# Side-chain swaps in a minibinder against CcmA

The target is the heme ABC exporter ATP-binding protein CcmA, from Pseudomonadota.

Target sequence: MALLSLVEVEDLSCERGGRRIFRGLSFAVAAGMALTLEGPNGAGKTSVLRIISGLLNQEIGEVRIHAGAGYVVSDPEERGRLAGWIGHHDGAKGQLTVIDNARFFASLYGSRVDLVSVLDRVGLKRLADVPAQYLSAGQRKRLGLARLILSGRALWLLDEPLSSLDAAGRRLTAELIGQHCDDGGIAIVATHETLGLDATRFFIGNT

Starting binder: QYSYKLEEKERPKRIKGSKGYEAFFFRYDGKQFVLVFNKKLTKKEIKKILKLVKKYGKNPKKLFKELLKLMKKIQ

Co-folded model of the target and the binder:
């Protein structure tokens, strides 16, 4: 895993459909730490993640990702290559089995990790031969977690990662985020639920 | 693991996490500023932060930039 030293967001503003969603957001997260983005639906939690990954352009402000040796990445496309993402779309091919999707992800990221071991870690080992289109929403989340592990990316951007998960799935997700941070990774999590892990909370919303 | 909002013009506050990290946050003119450090800060580092707060306390964007410079240096 190529480590990052810092993710910084300075004076960030976002507009959607001519309406300002948020402005003036400033935060910085050091290696090994997690930050939760919290607030009501529509406050812009997903938009912050999309801006950090370069999928959405901010109206105002800067995003900088610091890699080793003082290398700083601000270009949106380059930022996107540094981040692993969980959102509404997991990138899975519905016609392929769970294990074939994992193999596809591993190929995309050049991962040599044992695929069965990763699927076991996310609780999908017994579903390895099932086409992804037949997975429940919670099982699709678990497949997204497998992709995130296989990405080898130091920056994890997670959009409502606890949704559709039972208590066991939520605990697993918190454990995976915690382990990622313990390994020196960074996690930024958009959530309306408590993660059950030690993370700094950043509230988004005009109050 | 804990954070809270400060009233406008309040000095940034040190917040300890359960893994020995610290976070500083403050709010000014409806805008939030949070820095999440990955270590327990030394007495010398805390003194530097307090000096920046004293010097730039009425200019929150400048304060954030200076705190960020310090954060990059102590990593």
């Amino acid at each position: 895993m190529a480590l990052l030293s810092l993710v910084e967001v300075e004076d960030l503003s976002c507009e959607r459909g001519g309406r300002r969603i948020f402005r003036g957001l400033s935060f910085a997260v050091a290696a090994g730490m997690a930050l939760t983005l919290e607030g009501p639906n529509g406050a812009g939690k997903t938009s912050v993640l999309r801006i950090i990954s370069g999928l959405l352009n901010q109206e105002i402000g800067e995003v900088r990702i610091h890699a080793g040796a003082g290398y700083v990445v601000s270009d949106p496309e380059e930022r996107g290559r540094l981040a692993g993402w969980i959102g509404h779309h997991d990138g899975a091919k519905g016609q392929l089995t769970v294990i074939d999707n994992a193999r596809f992800f591993a190929s995309l990221y050049g991962s040599r990790v044992d695929l069965v071991s990763v699927l076991d870690r996310v609780g999908l080992k017994r579903l390895a031969d099932v086409p992804a289109q037949y997975l429940s929403a919670g099982q699709r989340k678990r497949l997204g977690l497998a992709r995130l592990i296989l990405s080898g990316r130091a920056l994890w951007l997670l959009d409502e990662p606890l949704s559709s998960l039972d208590a066991a799935g939520r605990r697993l997700t918190a454990e995976l985020i915690g382990q990622h941070c313990d390994d020196g990774g960074i996690a930024i999590v958009a959530t309306h639920e408590t993660l059950g892990l030690d993370a700094t909370r950043f509230f988004i919303g005009n109050t | 693991q804990y954070s809270y909002k400060l009233e406008e013009k309040e000095r940034p506050k040190r917040i300890k996490g359960s893994k020995g990290y610290e976070a500083f946050f403050f709010r000014y003119d409806g805008k939030q500023f949070v820095l999440v450090f990955n270590k327990k800060l030394t007495k010398k580092e805390i003194k530097k932060i307090l000096k920046l707060v004293k010097k730039y306390g009425k200019n929150p964007k400048k304060l954030f930039k200076e705190l960020l410079k310090l954060m990059k240096k102590i990593q």

Every structure and effect reported here comes from computational prediction, and none was measured.

1. The first round, Q32V+F33N, was expected to hurt binding badly. Binder Val32 kept the backbone pairing with target Ser26, but lost the hydrogen bond that glutamine had made to the backbone of target Phe203. Asn33 only grazed Ser26, where phenylalanine had rested against it. The binder's second helix also lost its salt bridges to target Glu8 and Glu10. Either swap could have been responsible, and the starting design remained the current lead.

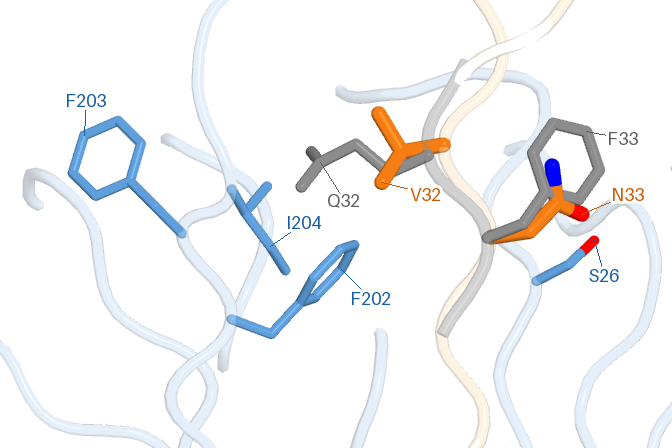
Q32V+F33N near target Ser26, Phe202 and Phe203, with old side chains in gray, new ones in orange and target residues in blue. In every panel, a dashed line is a polar contact in that particular model; the description keeps to bonds found in a majority of the models.

2. F33H+F37Y was also expected to hurt a great deal, and was dropped. Binder His33 lay against target Ser26 as phenylalanine had, and Tyr37 stayed at the fringe of target Ala30 and Met33. Both swaps made an aromatic side chain more polar, but the nearly unchanged contacts did not explain the loss.

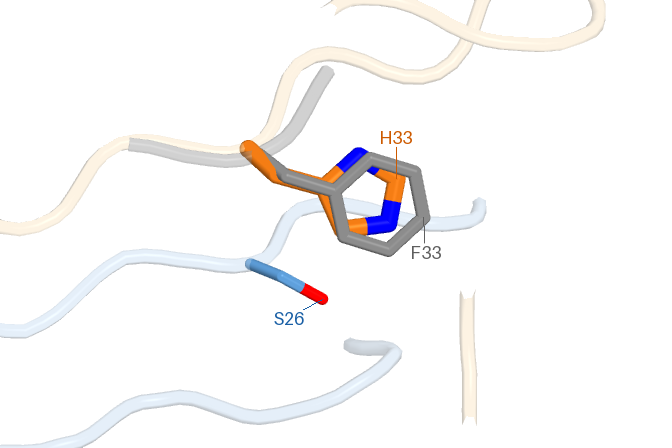
F33H beside target Ser26.

3. With N38D+F64Y, the expected harm was large. In the current lead, loop residue Asn38 touched target Ala30 and Met33 and hydrogen-bonded to the backbone of Ala31, while Phe64, in the second helix, lay over target Glu10, Ser26 and Phe27. The variant could not be placed reliably on the target. Aspartate lacks asparagine's hydrogen-bond donor and tyrosine adds a hydroxyl that needs room, so either might have interfered.

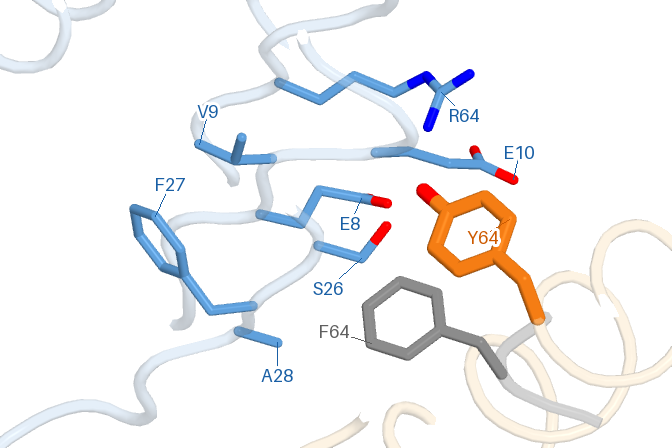
F64Y, overlaid on the earlier design's pose, near target Glu10, Ser26 and Phe27.

4. V34L+Q75I was expected to help, and became the current lead. On the binder's second strand, Leu34 kept the backbone hydrogen bonds to target Ser26 and Ala28 and the contact with Phe202, and also reached Thr200. At the binder's C-terminus, Ile75 settled against target Leu6 and Ala30, which glutamine had only brushed. Extra nonpolar contact plausibly explained the gain, though neither swap was tested alone.

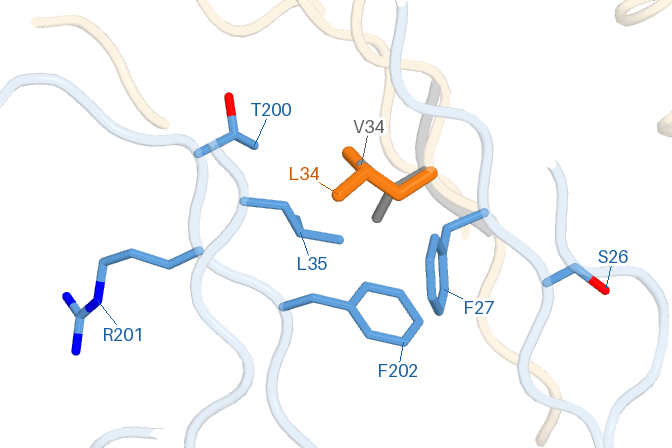
V34L among target Ser26, Thr200 and Phe202.

5. The pair F37V+N38D was expected to hurt severely, and no dependable complex emerged. Binder Phe37 had made little contact with the target, whereas Asn38 had bonded to the backbone of target Ala31. This second poor result with aspartate cast suspicion on position 38, although removing the neighboring ring could also have unsettled the loop.

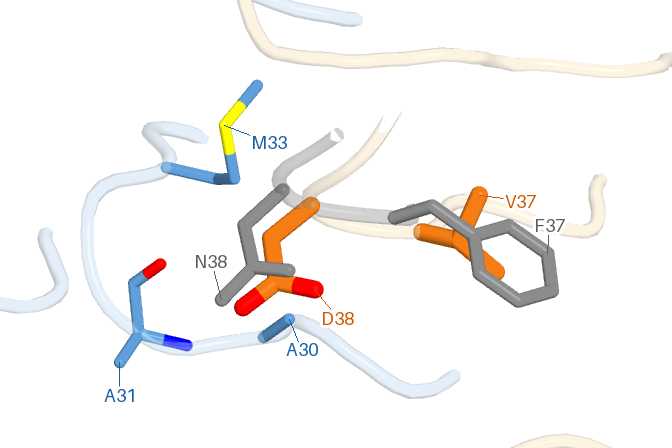
F37V+N38D, overlaid on the earlier design's pose, near target Ala30, Ala31 and Met33.

6. Y21K was expected to make little difference and was not kept. In this binder loop, lysine touched target Met33 as tyrosine had, presumably through the hydrocarbon part of its side chain. Nearby, binder Ser18 picked up a contact with target Asp198.

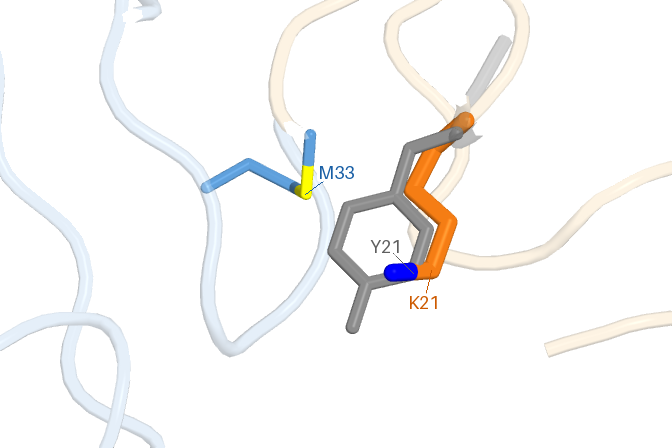
Y21K beside target Met33.

7. A23N+K31H was expected to help, and the pair took over as the current lead. On the first strand, binder Ala23 had scarcely reached target Thr200, but asparagine lay against it and formed a hydrogen bond, a natural match for threonine's hydroxyl. Binder His31 stayed against target Gly24 while giving up lysine's salt bridge to Asp11. Elsewhere, binder Phe25 met target Phe202, and binder Ser18 bonded to the backbone of target Asp198. The Asn23 bond was an appealing explanation, but the credit belonged to the pair.

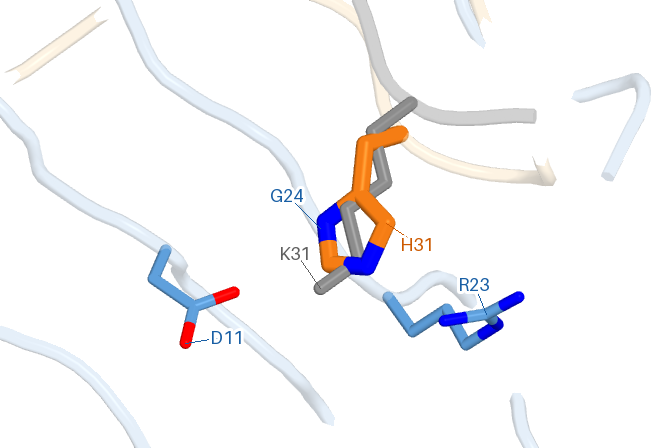
K31H near target Asp11, Arg23 and Gly24.

8. On its own, Y21L was expected to hurt sharply. Binder Tyr21 had leaned on target Met33, and with leucine the binding arrangement became uncertain. Lysine had been tolerated in round 6, so a ring was not always essential. Leucine's shorter, branched shape may have fitted poorly, or the updated lead may have been more sensitive here.

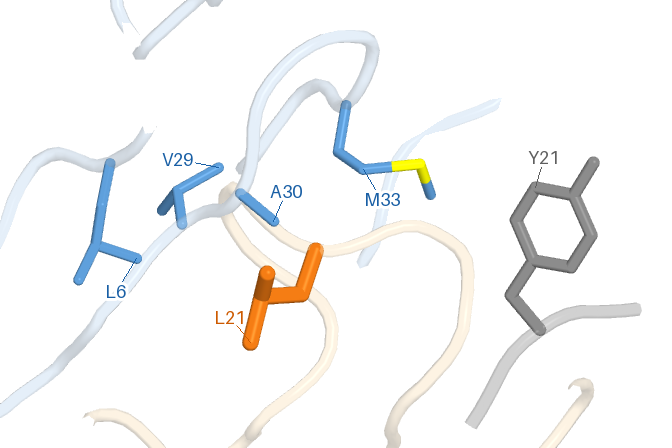
Y21L, overlaid on the earlier design's pose, near target Ala30 and Met33.

9. Heavy harm was expected from N38V, which also left the binder without a trustworthy placement. This time the effect could be assigned to binder position 38 alone. Valine, like the aspartate tried earlier, has no side-chain donor to offer the backbone of target Ala31, which suggested that asparagine's amide helped anchor this loop.

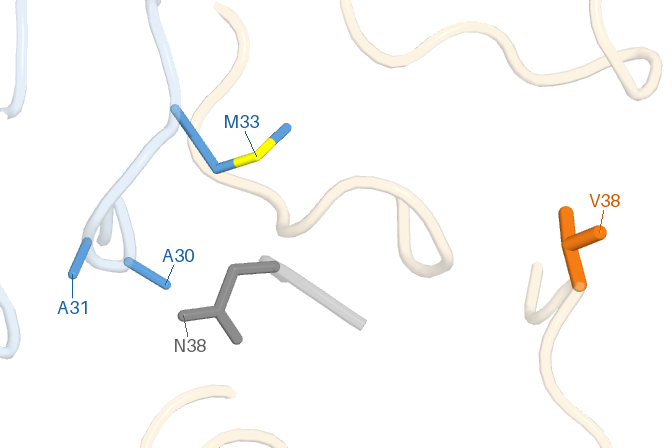
N38V, overlaid on the earlier design's pose, near target Ala30, Ala31 and Met33.

10. V36W was expected to hurt considerably. On the second strand, tryptophan retained valine's backbone bonds to target Ala28 and Ala30 and its contacts with Val29, Met33 and Thr200. It even added a hydrogen bond to the backbone of target Ala34. Binder His31 gained a bond to target Asp11, while binder Ser18 lost its bond to target Asp198. These contacts did not account for so large a drop, though the bulky ring may have strained a site that suited valine.

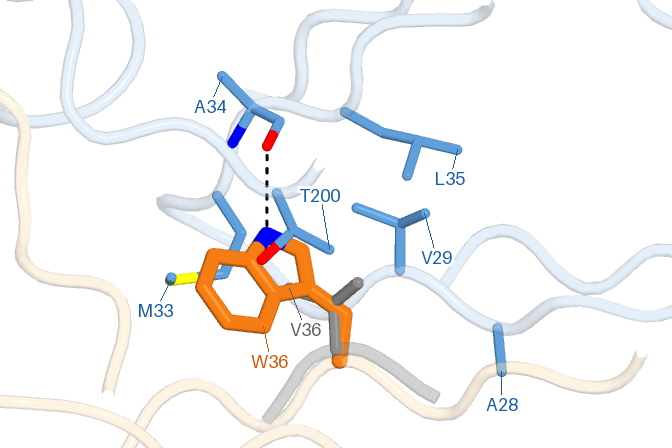
V36W among target Val29, Met33, Ala34 and Thr200.

11. F25Y+L34Q was expected to leave binding about where it was, so the current lead stood. Binder Tyr25 still met target Phe202, and Gln34 preserved leucine's backbone pairing and its contacts with target Thr200 and Phe202. Binder His31 again bonded to target Asp11. This patch apparently tolerated more polar side chains of similar size.

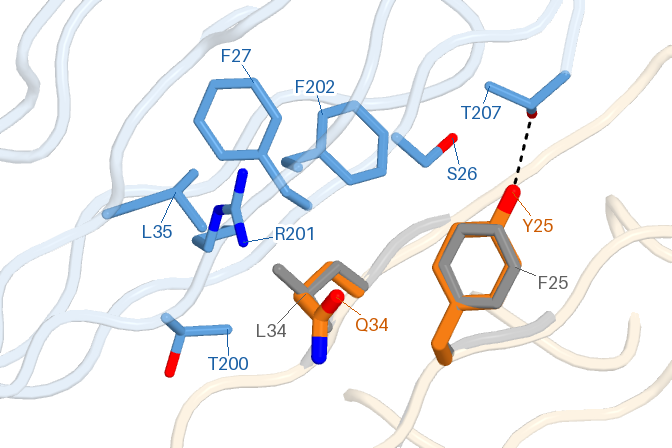
F25Y+L34Q near target Ser26, Thr200 and Phe202.

12. For S18T+F25S, the expectation was a steep loss, with no reliable docking to inspect. In the current lead, loop residue Ser18 bonded to the backbone of target Asp198, and first-strand Phe25 touched target Phe202. Serine at 25 removed the ring that tyrosine had preserved, a plausible cause, but threonine's added methyl at 18 could not be ruled out.

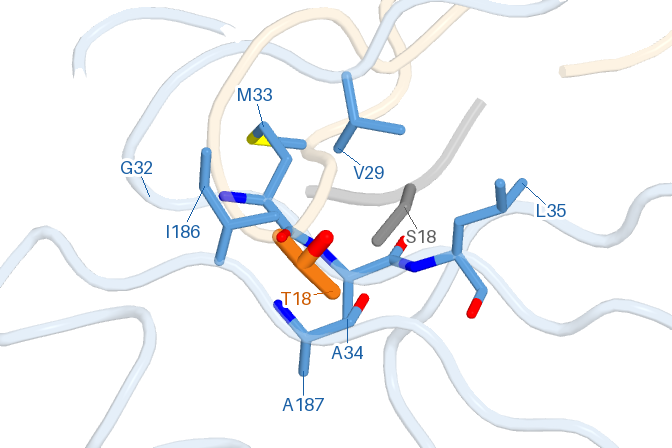
S18T, overlaid on the earlier design's pose, with target Met33, Ala34 and Leu35.

13. H31Q+M71V was expected to hurt and was set aside. Binder Gln31 kept the contact with target Gly24 and added a hydrogen bond to Asp11. In the second helix, however, Met71 had reached target Leu6 and Ala28, while valine only skimmed Leu6. The bond from binder Ser18 to target Asp198 also disappeared. Valine is shorter and less comfortable in a helix, making it the likelier, though unproven, cause.

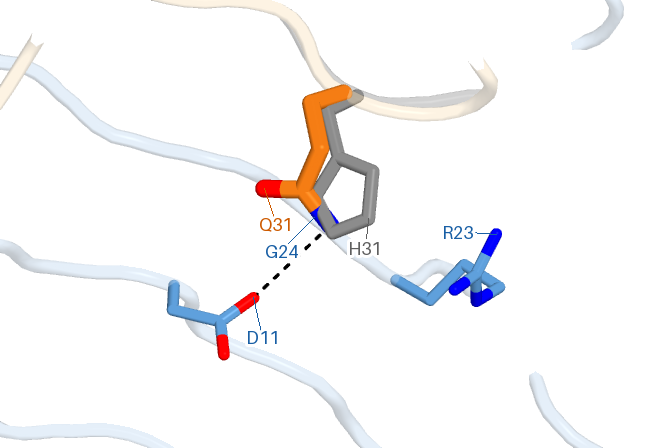
H31Q near target Asp11, Arg23 and Gly24.

14. No appreciable change was expected from G30N+L34A, and neither swap was carried forward. Binder Asn30, in a loop, made fuller contact with target Arg23 than glycine had. Ala34 lost touch with target Thr200 but retained Phe202 and the backbone pairing, and binder Ser18 again lost its bond to target Asp198. Gains and losses may have canceled, or the backbone at position 34 may have mattered more than its side chain.

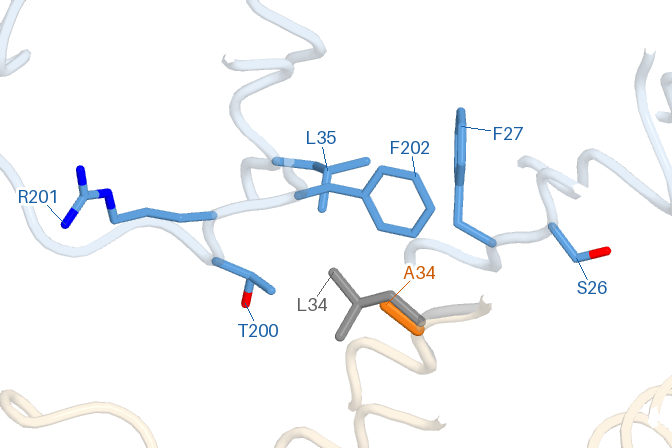
L34A among target Ser26, Thr200 and Phe202.

15. F33I was expected to help, and this single swap produced the new current lead. Isoleucine made less contact with target Ser26 than phenylalanine had, while binder Phe64 gained a contact with target Val9. Binder Ser18 lost its bond to target Asp198, and binder Lys19 its salt bridge to target Asp182. Direct contacts therefore explained little. Isoleucine is nonpolar and favors strands, so it may have steadied the binder's pairing strand in a way that asparagine and histidine did not.

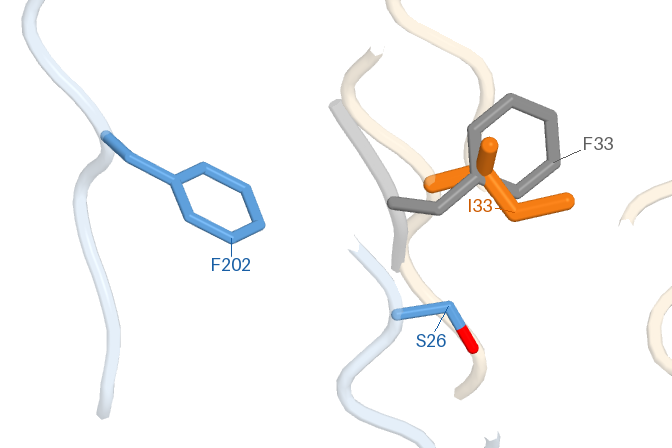
F33I near target Ser26 and Phe202.

16. Y21K, applied to this newer lead, was expected to hurt greatly. Binder Tyr21 had rested on target Met33, and the lysine variant found no convincing position on the target. The same swap had been neutral in round 6, before A23N, K31H and F33I. Tolerance at this position thus appeared to depend on the rest of the binder, for reasons the contacts did not reveal.

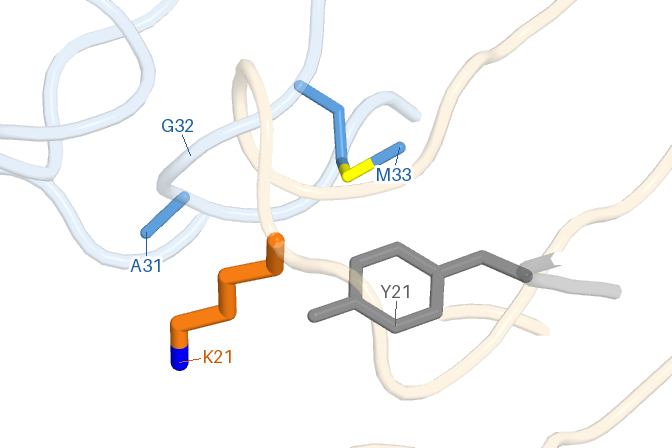
Y21K, overlaid on the earlier design's pose, near target Ala31, Gly32 and Met33.

17. Y21K+M71Q was likewise expected to do major harm. Binder Lys21 did reach target Met33, but Gln71 made only glancing contact with target Leu6 and Ala28, a nonpolar patch that methionine had covered. The salt bridge from binder Lys72 to target Glu8 was lost too. Because Y21K alone had already been so costly, glutamine's share was unclear.

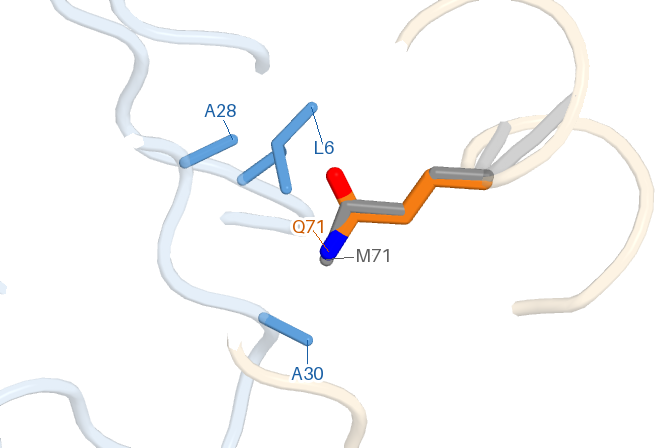
M71Q near target Leu6, Ala28 and Ala30.

18. E10M was expected to have essentially no effect and was not adopted. Neither glutamate nor methionine at this binder loop position made lasting contact with the target. Binder Arg27 gained a contact with target Thr207, with no evident benefit.

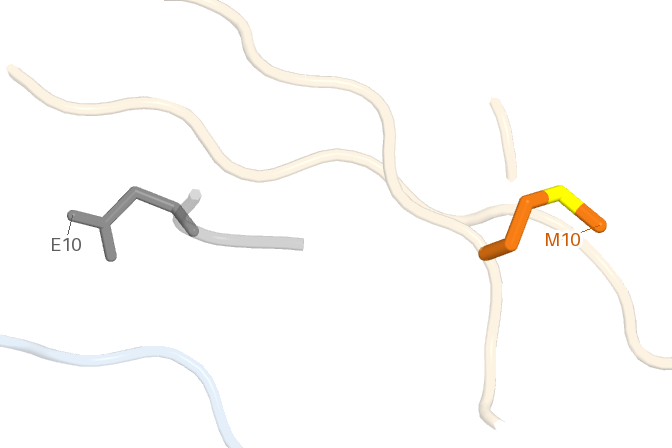
E10M, with the old binder overlaid on the new pose and no target residue close enough to draw.

The best design overall came from round 15 and carried A23N+K31H+F33I+V34L+Q75I. Its interface was modelled with confidence, and it was expected to bind far better than the starting design.

Final binder: QYSYKLEEKERPKRIKGSKGYENFFFRYDGHQILLVFNKKLTKKEIKKILKLVKKYGKNPKKLFKELLKLMKKII

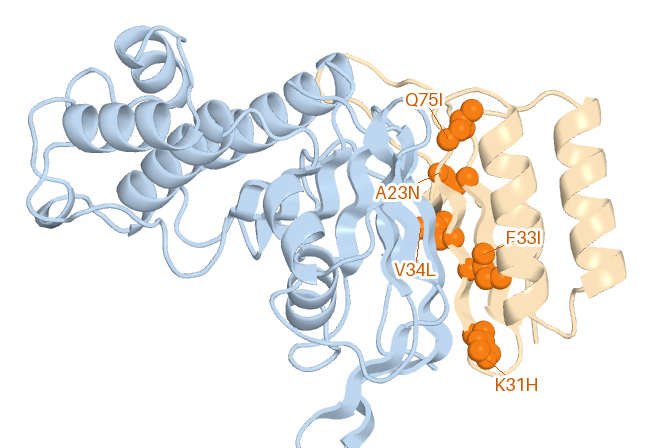
The whole final complex, with the target in pale blue, the binder in pale orange and side chains that differ from the start as orange spheres.

The predictions favored a binder that paired with the target's strand, using the backbone of binder positions 32, 34 and 36 against the stretch from target Gly24 to Ala30. Along that binder strand, the best design had glutamine at 32 to bond with target Phe203, nonpolar isoleucine at 33 and compact valine at 36. Leucine served at 34, though that position appeared forgiving. Around target Thr200 and Phe202, the favored designs offered a hydrogen-bonding asparagine at binder position 23 and an aromatic ring at 25. Near target Ala31 and Met33, the clearest preferences were for binder Asn38 and Tyr21.

The binder's second helix and tail supplied the other main surface. Phe64 lay over target Ser26 and Phe27, and nonpolar Met71 and Ile75 covered target Leu6, Ala28 and Ala30. Binder Lys61, Lys65 and Lys72 met the acidic target residues Asp11, Glu10 and Glu8, respectively.

The predictions argued against a bulky ring at binder position 36, losing the amide at 38, or replacing tyrosine at 21. More tentatively, because the evidence came from paired swaps, they disfavored polar residues at 33, a small residue at 25, and short or polar ones at 71. An added hydrogen bond did not by itself mean better predicted binding, and a swap tolerated in one design could be costly in the next.